Client: How does a nanobody grip a surface made mostly of strands, where greasy and aromatic side chains lie among charged ones that prefer water? My target is a YokE-like PH domain-containing protein from Paenibacillus.

Target: MIIATQPYYKVERIVAADSIETIIHQRSLCLYSDRIETAYREFQLAEIFDISFRDLGQGQGVLYLHTKQGVYAYPVETAAEPFITEVKRLLP

Starting nanobody: QLQLVESGGGLVQAGGSLRLSCTASGSALAMGWFRQGPGKEREFVAYIIVADGSTYYADSVKGRFTISRDNAKNTLYLQMNSLKSEDTAVYYCAAISLGGDEFDVWGKGTRVTVSS

This is the structural model for those sequences.
């Protein structure tokens, strides 16, 4: 069962001859009792050291997952606190 | 785009020290060091979150290695002390680019060999 979700976005910049297009993909982090999942990867909670957030202003921020394999960055809206709270409740 | 150039690798005796450097050509969300030993998968060693300077280390190097960054020179360092033979690896500088969500920029690597 999904305990919490956090929308995040991925900005893709496509450069063509005399143009630049920006595509914003909407994605999610999904918290389960033992893991966090995206469509692209899975993080066992046992392998997460910490979760942190950096407010960039203007409704934007970056959520960082600190793991035994390194850090992952997830651009988010500023409403990340509920997700962070749930993750920290479940971390060992 | 963002380019990373490592230097400082070499041969060192066990118990010795070595300092790796990585010069970056642009901005990143995070920078770090990874290593790959003979016959092993690549593993993270240490990284720094650029915005706040916070540092993180793999358990195997805590207390022996120190990661730091010189903003003025846009250079990342890894001070490696009390080196052991198991530290023998190719060390890679890596970064999370401003549009990235994981370490997506990699240097060519610098070899560190620790002799007994």
């Amino acid at each position: 069962m999904i305990i919490a979700t956090q929308p995040y976005y991925k900005v893709e910049r496509i450069v063509a001859a005399d143009s630049i297009e920006t595509i914003i993909h909407q994605r999610s982090l999904c918290l389960y009792s033992d893991r966090i999942e995206t469509a692209y990867r899975e993080f066992q909670l046992a392998e997460i050291f910490d979760i942190s957030f950096r407010d960039l202003g203007q409704g934007q921020g970056v959520l960082y997952l600190h793991t035994k394999q390194g850090v992952y960055a997830y651009p988010v809206e500023t409403a990340a606190e509920p997700f962070i709270t749930e993750v920290k409740r479940l971390l060992p | 785009q963002l380019q990373l150039v490592e230097s400082g690798g070499g041969l060192v005796q066990a118990g010795g020290s070595l300092r790796l450097s990585c010069t970056a050509s642009g901005s990143a969300l995070a920078m770090g060091w990874f290593r790959q030993g003979p016959g092993k998968e690549r593993e993270f060693v240490a990284y720094i979150i650029v915005a706040d300077g916070s540092t993180y280390y793999a358990d195997s190097v805590k207390g022996r290695f120190t990661i730091s960054r010189d903003n003025a020179k846009n250079t990342l360092y890894l001070q490696m002390n009390s080196l052991k033979s198991e530290d023998t690896a190719v060390y890679y500088c890596a970064a999370i680019s401003l549009g990235g969500d994981e370490f997506d920029v990699w240097g060519k690597g610098t070899r560190v060999t620790v002799s007994s």

Consultant: It has to cover nonpolar groups without stranding polar ones. All structures and outcomes here are model predictions, so experiments might show something different. Numbering is sequential along each chain, with no antibody scheme. Mutations are always in the binder, and each design is built on the incumbent, the best so far, which stays until beaten.

Client: Gly99 grazes target Lys10 and Val11, while Asp101 makes a salt bridge to Lys10 and a backbone hydrogen bond to target Ala73. I'm curious whether G99I/D101G holds the target more firmly.

Consultant: No, about as firmly, by prediction. Ile99 brushes target Pro75 and Gly101 keeps the backbone bond, so the salt bridge looks dispensable.

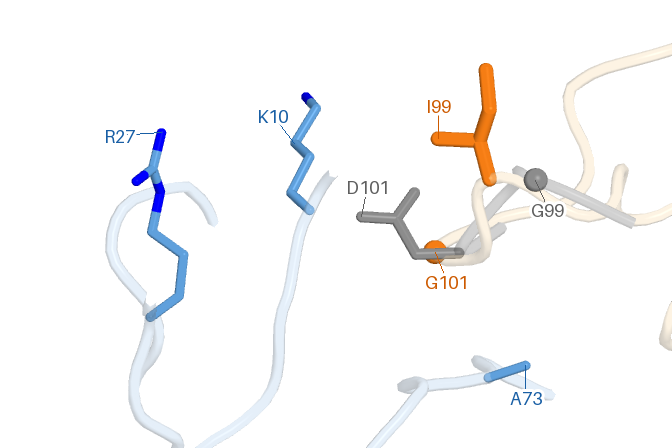
G99I/D101G near target Lys10, Arg27 and Ala73, with old side chains gray, new ones orange and target residues blue. Here and below, any dashes link polar atoms that lie close in one sampled model; only those that persist from model to model count as bonds in the text.

Client: Is binding worse or better with I96R/D101T? Besides Asp101, it replaces Ile96, which rests on target Val71 and Ala73.

Consultant: Far worse, as modelled, with no reliable binding position. Forcing arginine's charge onto a nonpolar patch is a likely cause, though neither mutation is isolated.

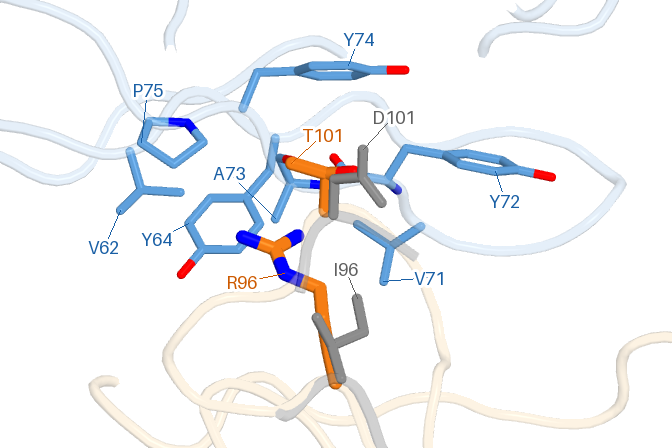
I96R/D101T laid onto the earlier pose, near target Tyr64, Val71 and Ala73.

Client: Tyr56 lies against target His66 and hydrogen-bonds to it. True or false: Y56L/D101W, which also removes the Lys10 salt bridge, weakens binding.

Consultant: True, predicted binding is much weaker, and the complex becomes uncertain. Leucine cannot supply tyrosine's hydrogen bond and tryptophan may crowd its neighbors; either could matter.

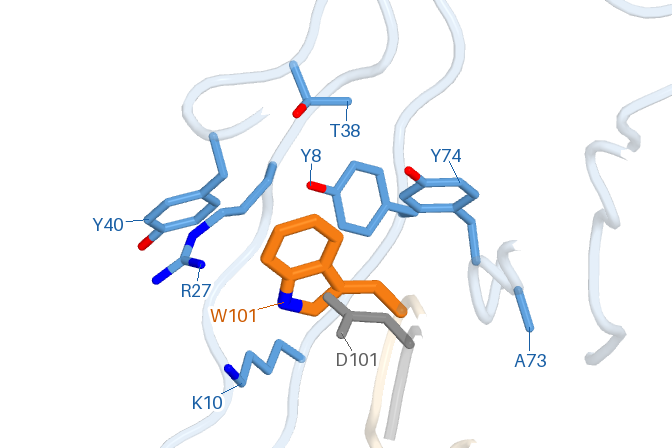
D101W near target Tyr8, Lys10 and Tyr74.

Client: Tyr47 hydrogen-bonds to target His66 and covers Gly70 and Val71. Does Y47H/I96S, which also changes the isoleucine on Val71 and Ala73, undermine the incumbent?

Consultant: Yes, severely, in the prediction. No dependable arrangement emerges, perhaps because two smaller, more polar residues leave target Val71 poorly covered.

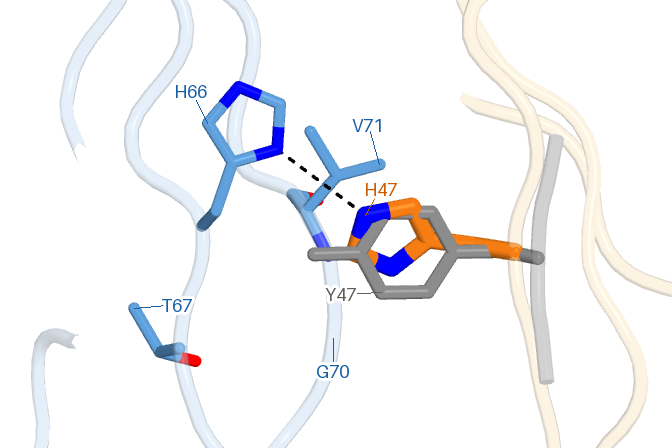
Y47H near target His66, Gly70 and Val71.

Client: Gly100 only skims target Lys10 and Ala73. I wonder whether G100A gives a firmer hold.

Consultant: No, the expected hold is similar. Ala100 merely grazes Ala73, so its methyl group probably buries little.

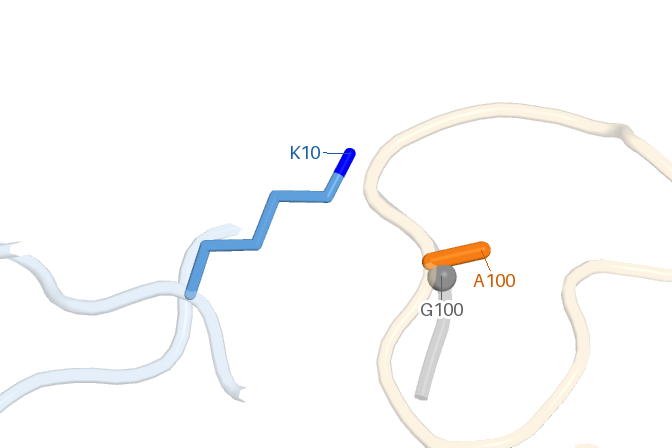
G100A near target Lys10.

Client: Is binding worse or better with D101S alone, replacing the aspartate that engages target Lys10 and Ala73?

Consultant: Better, as predicted, making this the incumbent. Ser101 loses the salt bridge, keeps the backbone bond and adds a hydrogen bond to Ala73's backbone. A small, neutral hydroxyl side chain may suit this strand better than a carboxylate, which is costly to strip of water.

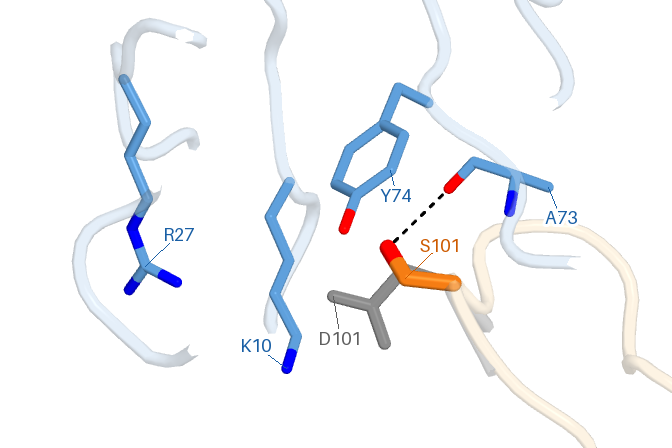
D101S near target Lys10, Ala73 and Tyr74.

Client: Leu29 brushes target Tyr64 and Ala73, and Tyr47 meets target His66, Gly70 and Val71. True or false: L29I/Y47W weakens binding.

Consultant: True, computed binding falls sharply, without a trustworthy placement. Tryptophan may fit badly where tyrosine offers its hydroxyl, but L29I could contribute.

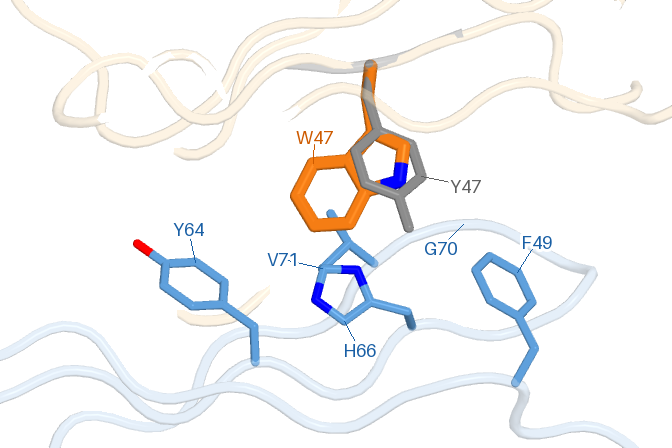
Y47W laid onto the earlier pose, near target His66, Gly70 and Val71.

Client: Gly100 now grazes only target Ala73. Does G100W undermine the incumbent?

Consultant: No, it is predicted to keep pace. Trp100 still hardly reaches Ala73, suggesting its ring goes unused. Binder Tyr56 and Ser101 gain contacts with target Phe49 and Tyr74 respectively, without evident benefit.

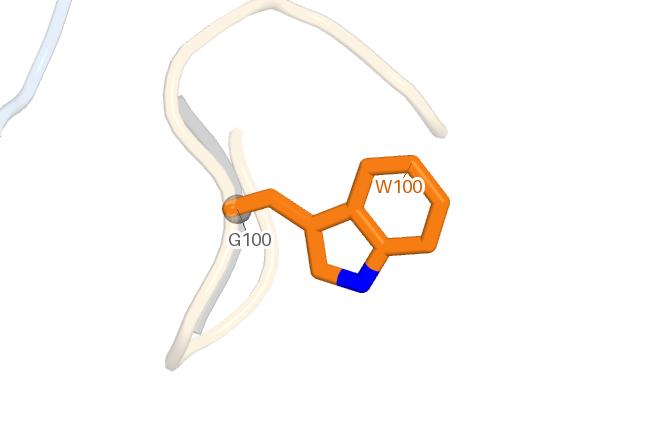
G100W, with no target residue close enough to draw.

Client: Ser54 lightly touches target Arg54, as Gly100 does Ala73. I'd appreciate your view on whether S54D/G100K binds more firmly.

Consultant: No, less firmly, as modelled. Asp54 finds no lasting partner, and Lys100 only skims target Val11 and Ala73. Adding charges that form no salt bridges may be the cost.

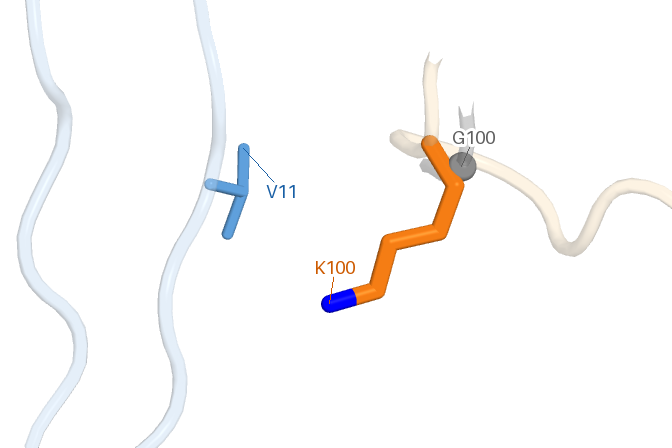
G100K near target Val11.

Client: Ala30 scarcely reaches target Val71, and Gly99 now has no stable contact. Is binding worse or better with A30V/G99Y?

Consultant: Predicted binding is better, and both mutations carry forward. Val30 nestles against target Tyr64 and Val71, and Tyr99 against target Val11, although binder Ile49 leaves Val71. Extra nonpolar burial at either site could explain the gain.

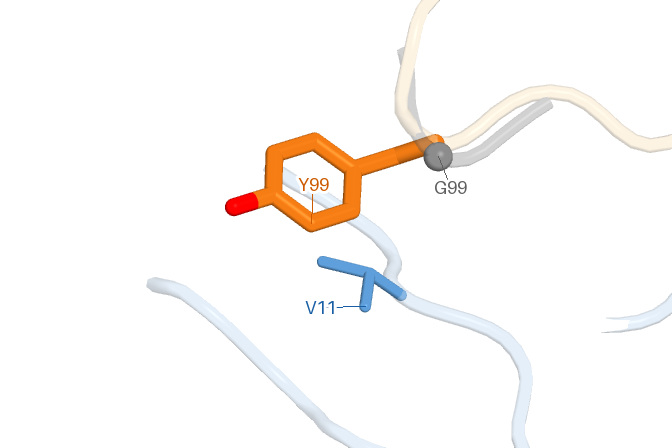
G99Y near target Val11.

Client: Ile49 still sits against target Tyr64 and His66. True or false: I49V weakens binding.

Consultant: True, and the predicted loss is large. Val49 keeps Tyr64 but loses His66. Only one carbon is removed, which suggests a very exact fit.

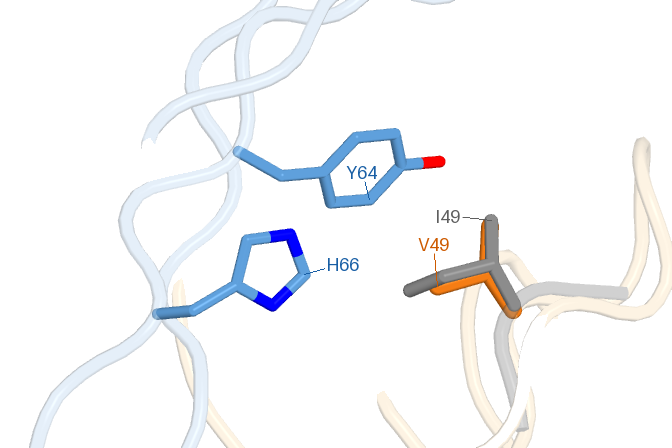
I49V near target Tyr64 and His66.

Client: Tyr56 leans on target Phe49 and His66, and Ser101 hydrogen-bonds to target Ala73. Does Y56D/S101V undermine the incumbent?

Consultant: Yes, modelled binding declines. Asp56 only brushes Phe49, and binder Phe44 loses target Lys68. Val101 retains the backbone bond and meets target Tyr8 and Tyr74, while Gly100 gains a backbone hydrogen bond to target Lys10. Losing the aromatic ring plausibly outweighs those additions.

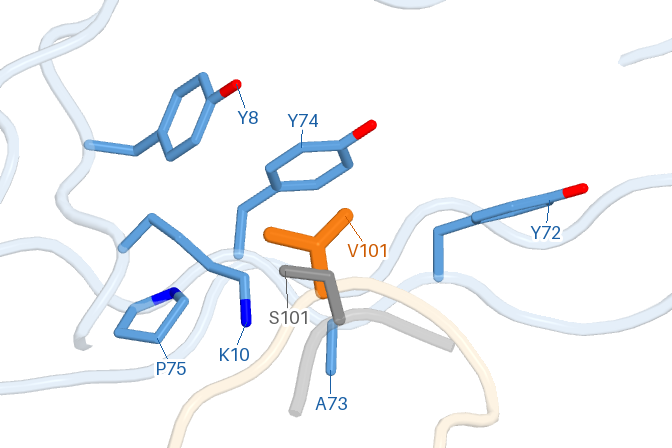
S101V near target Tyr8, Ala73 and Tyr74.

Client: I'm curious whether Y47H/S101M binds more firmly, replacing the tyrosine on target His66, Gly70 and Val71 and the serine on Ala73.

Consultant: No, about as firmly, by computation. His47 keeps the His66 hydrogen bond and touches His66 and Val71. Met101 keeps the backbone bond and reaches target Tyr8, Lys10, Tyr74 and Pro75. Binder Tyr56 gains hydrogen bonds to target Asp50 and His66, while Tyr99 loses Val11. Histidine seems tolerable here, casting suspicion on I96S in the earlier pair.

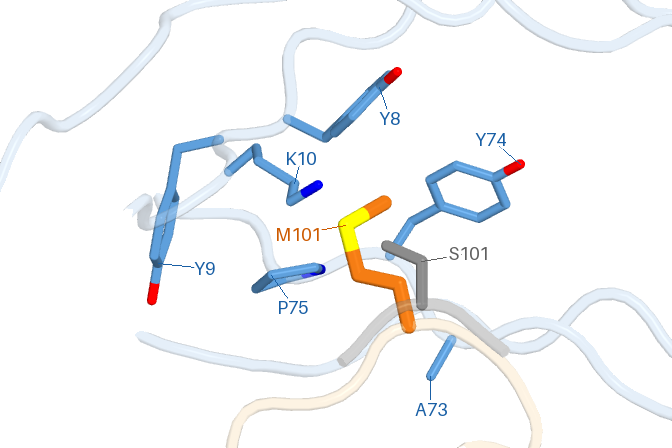
S101M near target Tyr8, Lys10, Tyr74 and Pro75.

Client: Is binding worse or better with I49W, enlarging the residue against target Tyr64 and His66?

Consultant: Far worse, by prediction, with no convincing bound arrangement. Since valine also fares badly, this space probably favors isoleucine's size and shape.

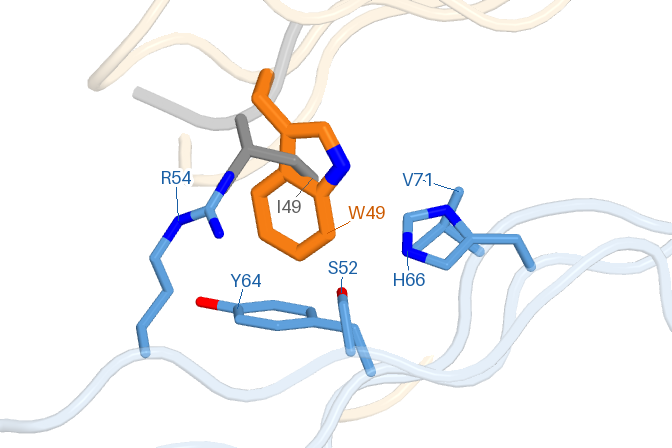
I49W near target Arg54, Tyr64 and His66.

Client: Ser54 now lacks a steady contact, and Ser101 bonds to target Ala73. True or false: S54A/S101T weakens binding.

Consultant: False, predicted binding strengthens, and this becomes the incumbent. Ala54 has no lasting contact either, and Thr101 keeps only the backbone bond. The contacts don't explain the gain.

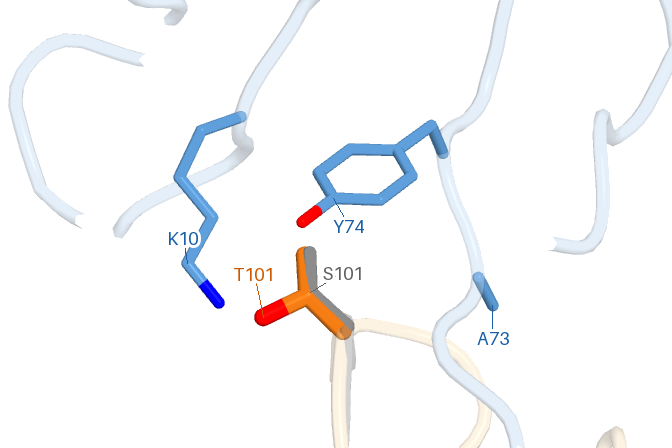
S101T near target Lys10, Ala73 and Tyr74.

Client: Tyr47 bonds to target His66 while covering it, Gly70 and Val71; Ala51 touches target Arg54. Does Y47F/A51D undermine the incumbent?

Consultant: Yes, badly, as modelled, leaving the binder's position unresolved. Phenylalanine lacks the hydrogen-bonding hydroxyl, and aspartate may fit poorly even beside arginine. Their effects can't be separated.

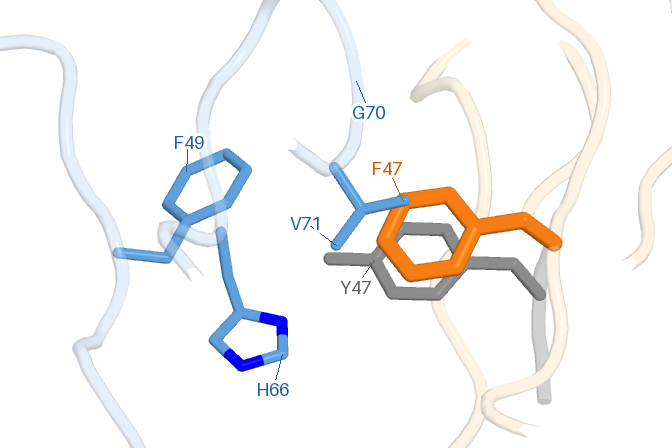
Y47F near target His66, Gly70 and Val71.

Client: Thr101 bonds to target Ala73, while Glu102 forms a salt bridge with target Arg41 and touches Tyr72. I wonder whether T101I/E102W holds more firmly.

Consultant: No, the predicted hold is much the same. Ile101 keeps the backbone bond and meets target Lys10, Tyr72 and Tyr74; Trp102 lies along target Gln69 through Tyr72. New packing may just offset the lost salt bridge.

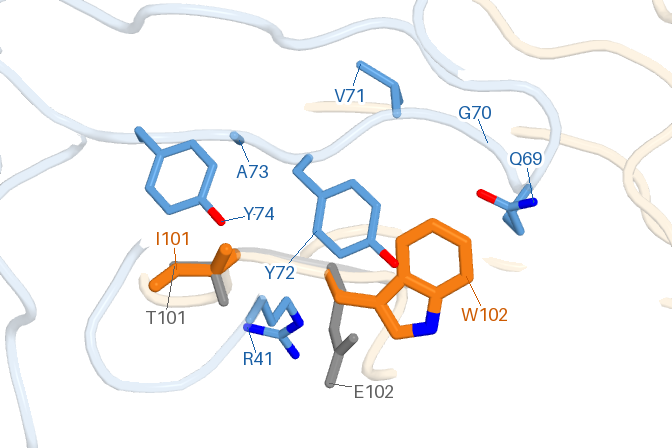
T101I/E102W near target Arg41, Tyr72, Ala73 and Tyr74.

Client: Tyr99 covers target Val11 and makes a backbone hydrogen bond to Lys10; Phe103 touches target Val71. Is binding worse or better with Y99N/F103V?

Consultant: Neither; computed binding barely shifts. Asn99 preserves both contacts, Val103 loses steady contact, and binder Tyr56 gains a hydrogen bond to target His66. Neither replaced ring appears essential.

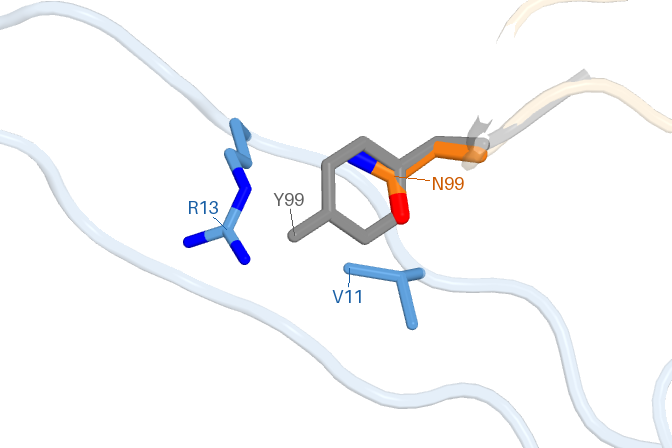
Y99N near target Val11 and Arg13.

Client: Which design comes out best overall?

Consultant: The one carrying A30V/S54A/G99Y/D101T, predicted to bind far better than the start, with a confidently modelled interface.

Its sequence: QLQLVESGGGLVQAGGSLRLSCTASGSALVMGWFRQGPGKEREFVAYIIVADGATYYADSVKGRFTISRDNAKNTLYLQMNSLKSEDTAVYYCAAISLYGTEFDVWGKGTRVTVSS

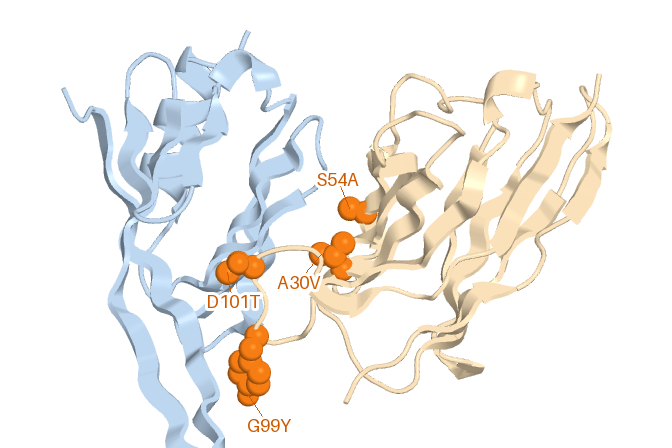
The final complex, with the target pale blue, the binder pale orange and side chains that differ from the start as orange spheres.

Client: So what does this target want from a binder?

Consultant: The predictions favor closely fitted cover over target Tyr64, His66, Val71 and Ala73. On the binder, that means isoleucine at 49, nonpolar residues such as Val30 and Ile96, a hydrogen-bonding ring at 47 and probably tyrosine at 56. Of these, only position 49 is changed alone, so the others are less certain. Around them, binder Phe44 covers the target loop from Lys68 to Gly70, and binder Ala51 and Asp52 meet target Arg54.

Binder position 101 pairs its backbone with target Ala73, and the improved designs carry serine or threonine there. Binder positions 99, 102 and 103 seem more forgiving, and bulk at 100 brings no predicted gain. The predictions discourage resizing Ile49 and, more tentatively, making 96 polar, putting phenylalanine or tryptophan at 47, or adding charges that find no partner.